Student: The target is cytokinin riboside 5'-monophosphate phosphoribohydrolase from Micromonosporaceae.

Target sequence: MAAICVFCASSTTLAPGFLNLATATGAALAEAGHVLVSGGGRVGMMGAVAAGARGAGGHTVGIIPRQLQDREVADLDADELVVTETMADRKTLLIERSDAFVVLPGGLGTLDELFEVWTVAGLGFHPKPIIVVNADGFYDGLLAWLDRAVADGMVRADAVKAVTVVGDLDAALALL

Starting minibinder: MKLSPERRKLMREFNRAVRALRKEAKKKSEELAREVKRIKQKYFYAAKEAPNAEEAEKILETGLKEAREILKNN

A model of the two together, with the target as the first chain:
């Protein structure tokens, strides 16, 4: 049993396929006996992950900054809801409370979280597994940018190894 | 370490049962709902650290009993 942090979109208008992936991710983590750690909001994929985990009998931990409680609609159904003072504190606590990270399709907040945990892992301080689910090629552009960044020396090749990219949820679960 | 399928099932059943009790507690008061939430957290993590499934089950049964008693007495 591990605490798995899921980074994903929180926007309110998403295609059903993204919401279905999030729900399935939460449910699968719960069925595997993992604790879900999330940003603590009830909107978008973030809300769907938490609802999916609880629906499958999982334990859920939400971590939400005071400033975002209204925008993300704080998840009062979470088994643990931690309110932080700042967004930086939220990112620190998401990492501290988690044993591994699963990154689903998402926007700038998702990438902010991904690059935070990736940078720390690349420095070798607390290397926890980081798994990016490249569902339907969602992250192909990011990966192409990463290839160029490595080729031009902006990113070390060994730092890339801190992240594992998979094509679907089943592949991600196999790595946990 | 991964928990056995049996232990994972016991923990999920506990989560569902106490979560249902928390919903009932909330109908009575927010304070009672918070107490049930604290009980869930305490026993969930204690059972996670139990040395085997038999000890985990005892811990979870104690937690469920405690949550039920708080509801009954309030």
């Amino acid at each position: 049993m591990a605490a798995i942090c899921v980074f994903c979109a929180s926007s309110t208008t998403l295609a059903p396929g993204f919401l279905n992936l999030a729900t399935a991710t939460g449910a699968a983590l719960a069925e595997a006996g993992h604790v879900l750690v999330s940003g603590g909001g009830r909107v978008g994929m973030m809300g769907a992950v938490a609802a999916g985990a609880r629906g499958a009998g999982g334990h859920t931990v939400g971590i939400i900054p005071r400033q975002l409680q209204d925008r993300e609609v704080a998840d009062l159904d979470a088994d643990e809801l931690v309110v932080t003072e700042t967004m930086a504190d939220r990112k620190t606590l998401l990492i501290e409370r988690s044993d591994a990270f699963v990154v689903l399709p998402g926007g700038l907040g998702t990438l902010d979280e991904l690059f935070e945990v990736w940078t720390v892992a690349g420095l070798g301080f607390h290397p926890k597994p980081i798994i990016v689910v490249n569902a339907d090629g969602f992250y192909d552009g990011l990966l192409a940018w990463l290839d160029r960044a490595v080729a031009d020396g902006m990113v070390r090749a060994d730092a890339v190894k801190a992240v594992t990219v998979v094509g679907d949820l089943d592949a991600a679960l196999a790595l946990l | 370490m991964k928990l056995s399928p049996e232990r994972r099932k016991l923990m999920r059943e506990f989560n569902r049962a106490v979560r249902a009790l928390r919903k009932e507690a909330k109908k009575k008061s927010e304070e009672l709902a918070r107490e049930v939430k604290r009980i869930k957290q305490k026993y969930f993590y204690a059972a996670k650290e139990a040395p085997n499934a038999e000890e985990a089950e005892k811990i979870l049964e104690t937690g469920l009993k405690e949550a039920r008693e708080i509801l009954k007495n309030n």

All structures and binding outcomes here are computed predictions, not measurements.

Tell me what K2→F/K37→R in the binder does to affinity for the target.

Tutor: Loop residue K2 grazes target M1 and L176; K37, in helix 2, hydrogen-bonds to target A78's backbone and rests against D79. The pair lowers predicted affinity. F2 grazes only L176, while R37 keeps lysine's contacts and adds a bond to target L76's backbone, so the contacts don't readily explain the drop.

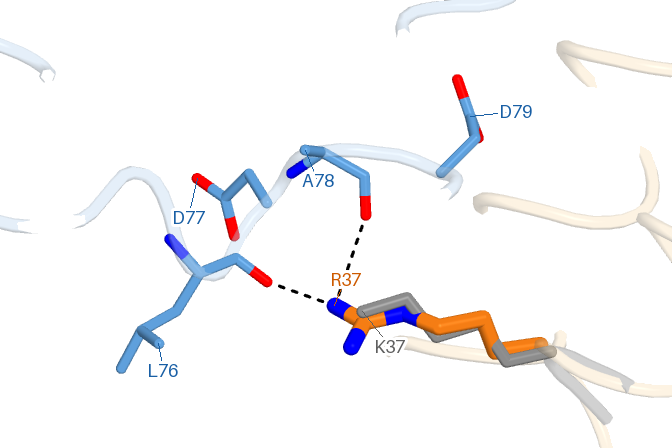
K37→R beside target L76, A78 and D79, with the old side chain gray, the new orange and target residues blue. Throughout, dashed lines are the polar contacts of just the one model drawn; only those that persist from model to model count as bonds in the text.

Student: With R16→L/R19→H, would the complex be more or less stable?

Tutor: Both sit in helix 1. R16 bonds to target A56's backbone and touches G57; R19 lies against target R54, bonds to G58's backbone and salt-bridges D79. The modelled complex is less stable. L16 retains only the G57 contact and H19 just brushes R54, suggesting that the arginines' long polar reach matters.

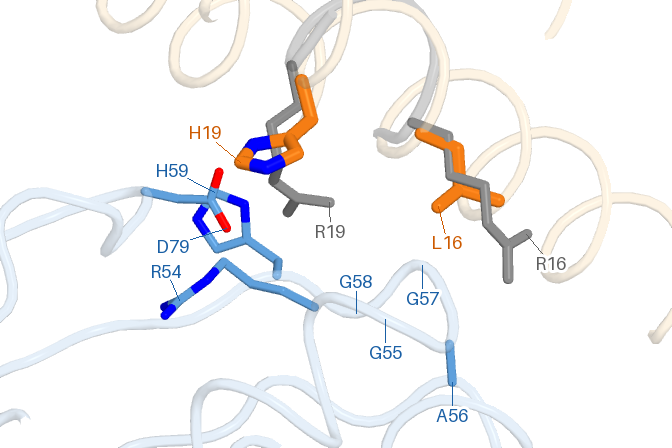
R16→L/R19→H near target R54 to H59 and D79.

Student: R12→Y/F44→Q would impair recognition of the target. True?

Tutor: R12, in helix 1, bonds to target E31's backbone and touches G57; F44, in helix 2, nestles against target M1, V35 and H59. True, predicted recognition is severely impaired. The mutant has no reliable placement, so its contacts are unknown. Losing a backbone bond and hydrophobic packing together may be responsible.

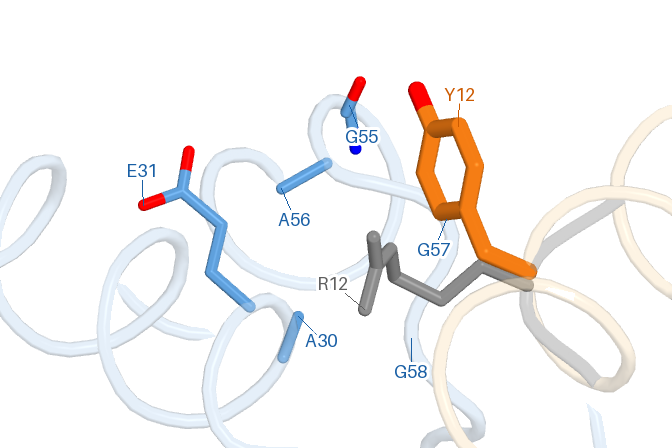
R12→Y laid onto the parent's pose, near target E31 and G57.

Student: Would E13→A/K48→A make the binder better?

Tutor: E13, in helix 1, has no lasting target contact; K48, in helix 2, touches target M1. Probably, yes: predicted binding improves, and this becomes the parent sequence. A48 still touches target M1, which gains binder Y45 as a neighbour and loses binder M11. A small nonpolar residue may suit that methionine, though neither mutation is tested alone.

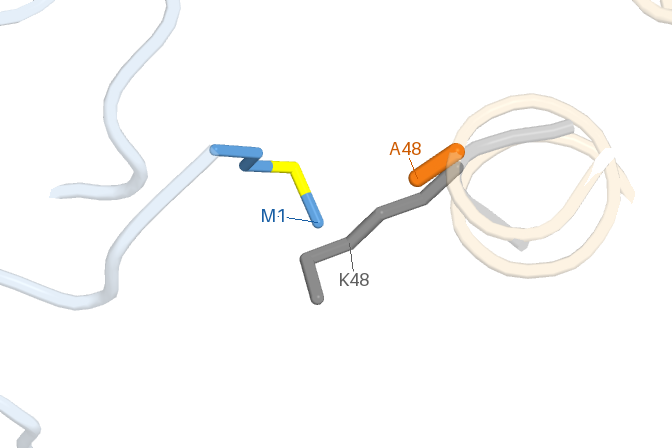
K48→A beside target M1.

Student: What does R16→Y/R22→I do to affinity?

Tutor: In this parent, R16 bonds to the target backbone at G55 and A56; R22, also in helix 1, bonds to target L76's backbone and salt-bridges D77. Predicted affinity is about unchanged, so the parent stays. Y16 bonds to the backbone of target G55 and G57, perhaps substituting for arginine. I22 loses steady contact, suggesting the D77 bridge is dispensable.

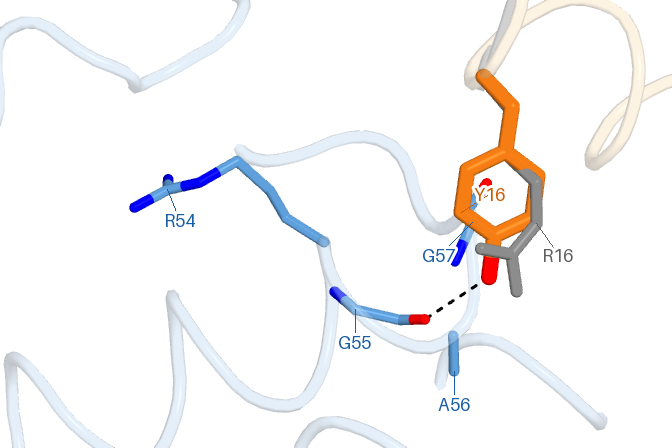
R16→Y beside target G55, A56 and G57.

Student: Would N15→Q/R16→N make the complex more or less stable?

Tutor: N15, in helix 1, bonds to target G57's backbone, beside R16's partners G55 and A56. The prediction is far less stable. No trustworthy bound arrangement emerges. Both replacements can still donate hydrogen bonds, so side-chain length may matter as well as polarity.

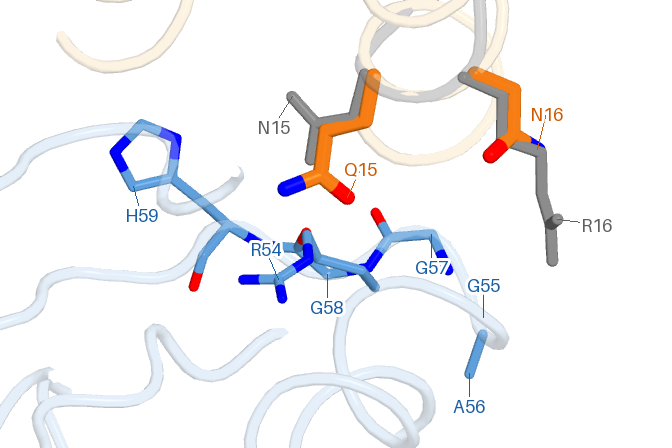
N15→Q/R16→N laid onto the parent's pose, near target G55, A56 and G57.

Student: V18→A/Q41→V would impair recognition. True?

Tutor: V18, in helix 1, makes no persistent target contact; Q41, in helix 2, touches and hydrogen-bonds to target E80. Not true; predicted recognition improves, and this becomes the parent sequence. A18 stays out of contact, and V41 leans on E80 without the bond. The contacts don't explain the gain, and either mutation could be responsible.

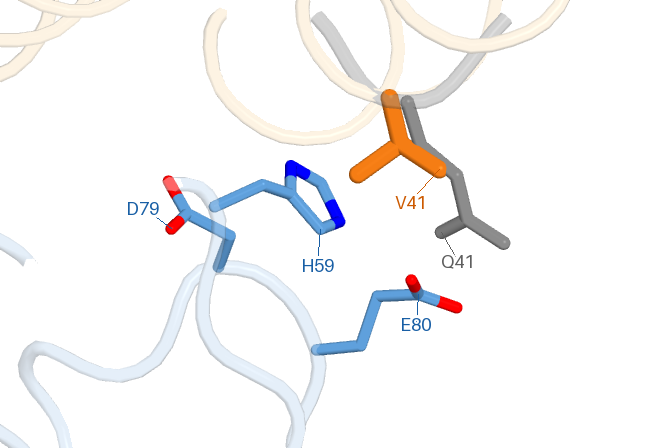
Q41→V near target H59, D79 and E80.

Student: Would L3→F/R8→P improve the binder?

Tutor: Loop residue L3 touches target M1; R8, in helix 1, lies against target A32 and G33 and bonds to A32's backbone. Probably not; the prediction looks worse. F3 loses steady contact, P8 only skims G33, and the backbone bond between binder M1 and target M1 disappears. Proline cannot donate arginine's hydrogen bond and may distort the helix.

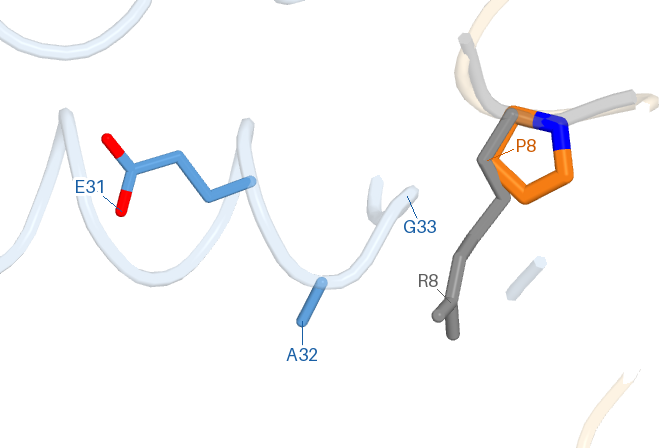
R8→P near target E31, A32 and G33.

Student: Tell me how R8→L/R16→W affects affinity.

Tutor: R8 and R16 bond to the target backbone at A32 and A56, respectively. Computed affinity falls. L8 touches target G33 and W16 covers target A56 and G57, but both bonds are gone. Those alanines lie at helix ends, where exposed carbonyls probably favor hydrogen bonding over packing alone.

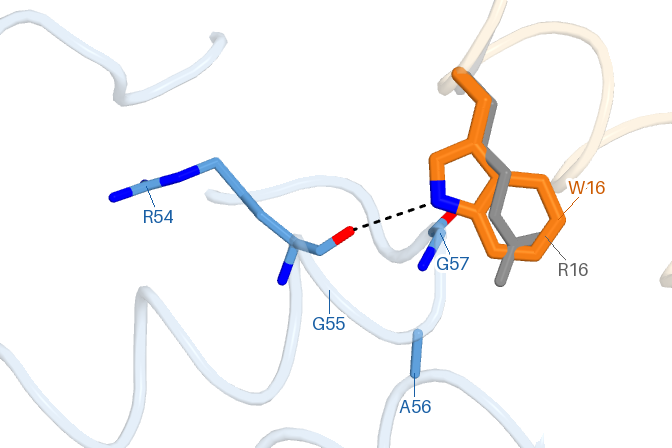
R16→W beside target A56 and G57.

Student: With K37→R/K65→R, is the complex more or less stable?

Tutor: K37 now bonds to the target backbone at L76 and A78 and touches D79; K65, in helix 3, has no regular target partner. It is predicted to be about equally stable, so the parent stays. R37 keeps L76 and D79 but loses A78, and R65 remains out of contact. Arginine seems tolerable here, hinting that K2→F caused the earlier drop, although the parents differ.

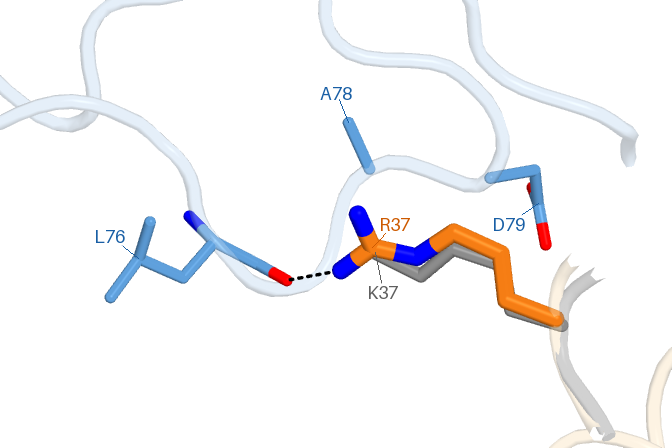
K37→R beside target L76, A78 and D79.

Student: R19→Y/K37→Y would impair recognition. Is that so?

Tutor: Both old residues meet target D79, with R19 also bonding to the target backbone at G58, and K37 at L76 and A78. True, modelled recognition suffers greatly. Y19 rests against target R54 and D77, while Y37 keeps only the L76 bond. Neither reaches D79, and removing positive charge beside this acidic loop is a likely cost.

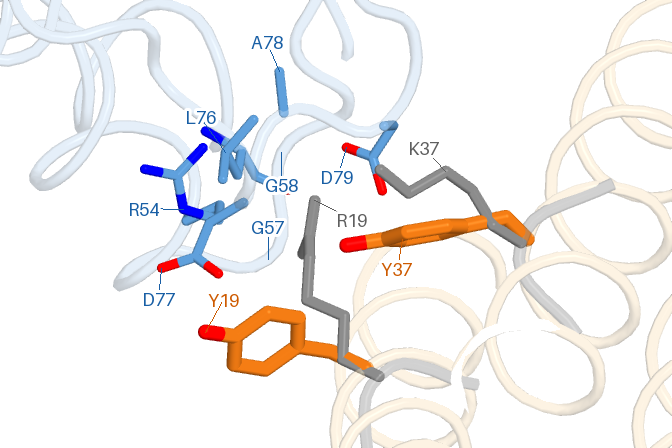
R19→Y/K37→Y near target R54, G58 and L76 to D79.

Student: Would R12→F/R16→K make a better binder?

Tutor: R12 bonds to the target backbone at E31, R16 at A56, and both touch G57. Probably not; predicted binding looks much worse. F12 lies against target A30, E31 and G57 without a hydrogen bond, and K16 merely brushes target G55 and G57. Packing and charge apparently fail to replace the backbone bonds.

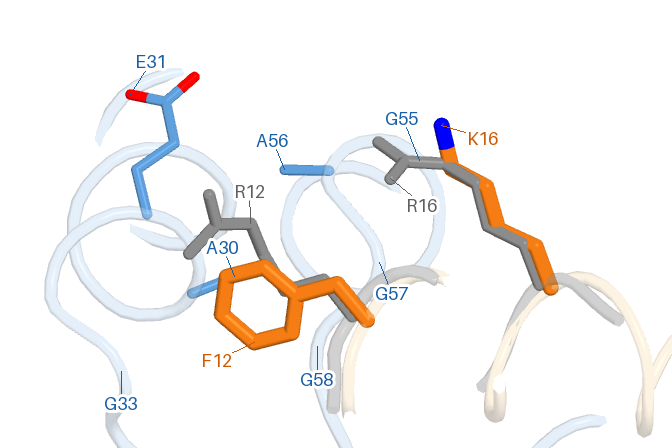
R12→F/R16→K near target A30, E31 and G55 to G58.

Student: What happens to affinity with R12→P/F44→M?

Tutor: R12 holds target E31's backbone, and F44 covers target M1, V35 and H59. Predicted affinity drops sharply. M44 keeps those partners, but P12 touches only target G57, and binder M1 and R8 lose their bonds to the target backbone. Proline may disrupt helix 1, though methionine could contribute too.

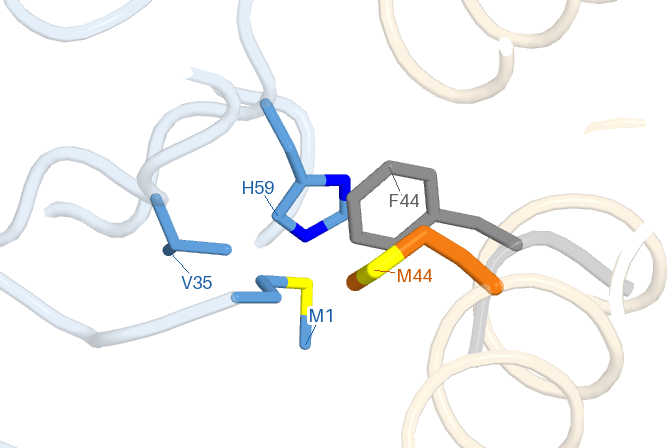
F44→M beside target M1, V35 and H59.

Student: Would K2→A/R8→L leave the complex more or less stable?

Tutor: K2 grazes target M1; R8 bonds to target A32's backbone and touches G33. Less stable, by prediction. A2 still grazes M1, L8 keeps only G33, and binder R12 shifts its bond from target E31 to A56. As in the other L8 mutant, losing the A32 bond is a plausible cause.

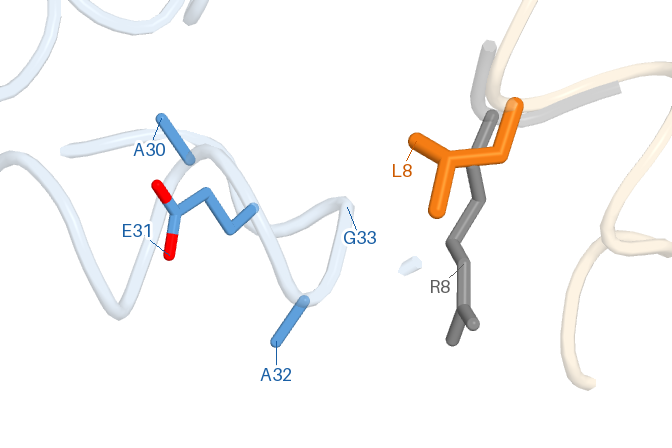
R8→L near target E31, A32 and G33.

Student: L3→K/V41→R would impair recognition. True?

Tutor: L3 rests against target M1, and V41 against target E80. Not true; predicted recognition stays about steady, and the parent is kept. R41 salt-bridges E80 but approaches the like-charged target R97. K3 hardly reaches target M1, and binder M1 and R8 lose their bonds to the target backbone. Gains and losses may cancel.

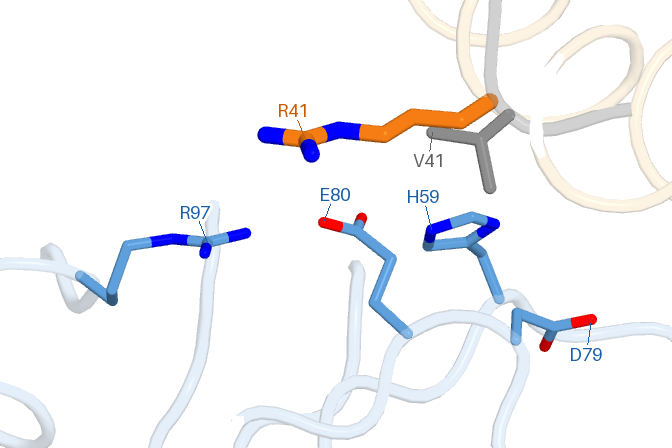
V41→R near target E80 and R97.

Student: Would R8→Q/F44→L make the binder better?

Tutor: R8 engages target A32 and G33, and F44 target M1, V35 and H59. Probably not; the prediction looks far worse. The binder cannot be placed with any certainty. A shorter donor and a smaller hydrophobe may both fit poorly, but their effects can't be separated.

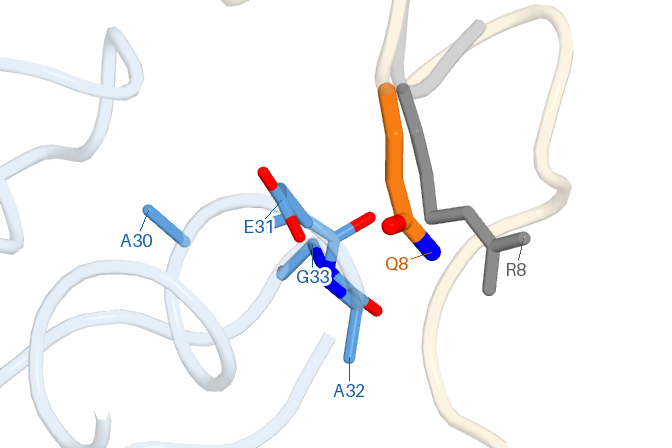
R8→Q laid onto the parent's pose, near target A32 and G33.

Student: Which design comes out best overall?

Tutor: The one carrying E13→A/V18→A/Q41→V/K48→A, whose confidently modelled interface is predicted to be far better than the starting one.

Its sequence: MKLSPERRKLMRAFNRAARALRKEAKKKSEELAREVKRIKVKYFYAAAEAPNAEEAEKILETGLKEAREILKNN

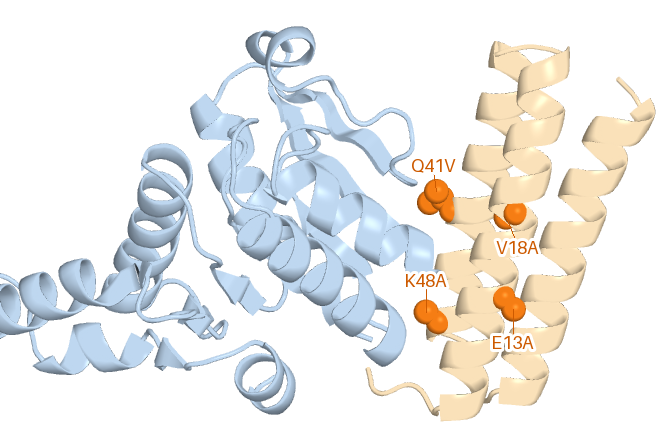
The final complex, target pale blue and binder pale orange, with side chains that differ from the start as orange spheres.

Student: What does this target want from a binder?

Tutor: The predictions favor hydrogen-bond donors along helix 1 that reach the target backbone: R8 to A32, R12 to E31, N15 to G57 and R16 to A56, with tyrosine apparently tolerated at 16. They also favor positive binder residues R19, K37 and K40 around target D79, while R22 seems replaceable.

On helix 2, they favor aromatic F44 against target M1, V35 and H59, with Y45 reaching target M1 and E80. Small A48 and V41 fit, and a polar bond from position 41 looks optional.

They disfavor proline in helix 1, hydrophobic replacements that give up bonds to the target backbone, removing positive charge near target D79, and replacing binder F44. Since the mutations come in pairs, each single-position preference remains an inference.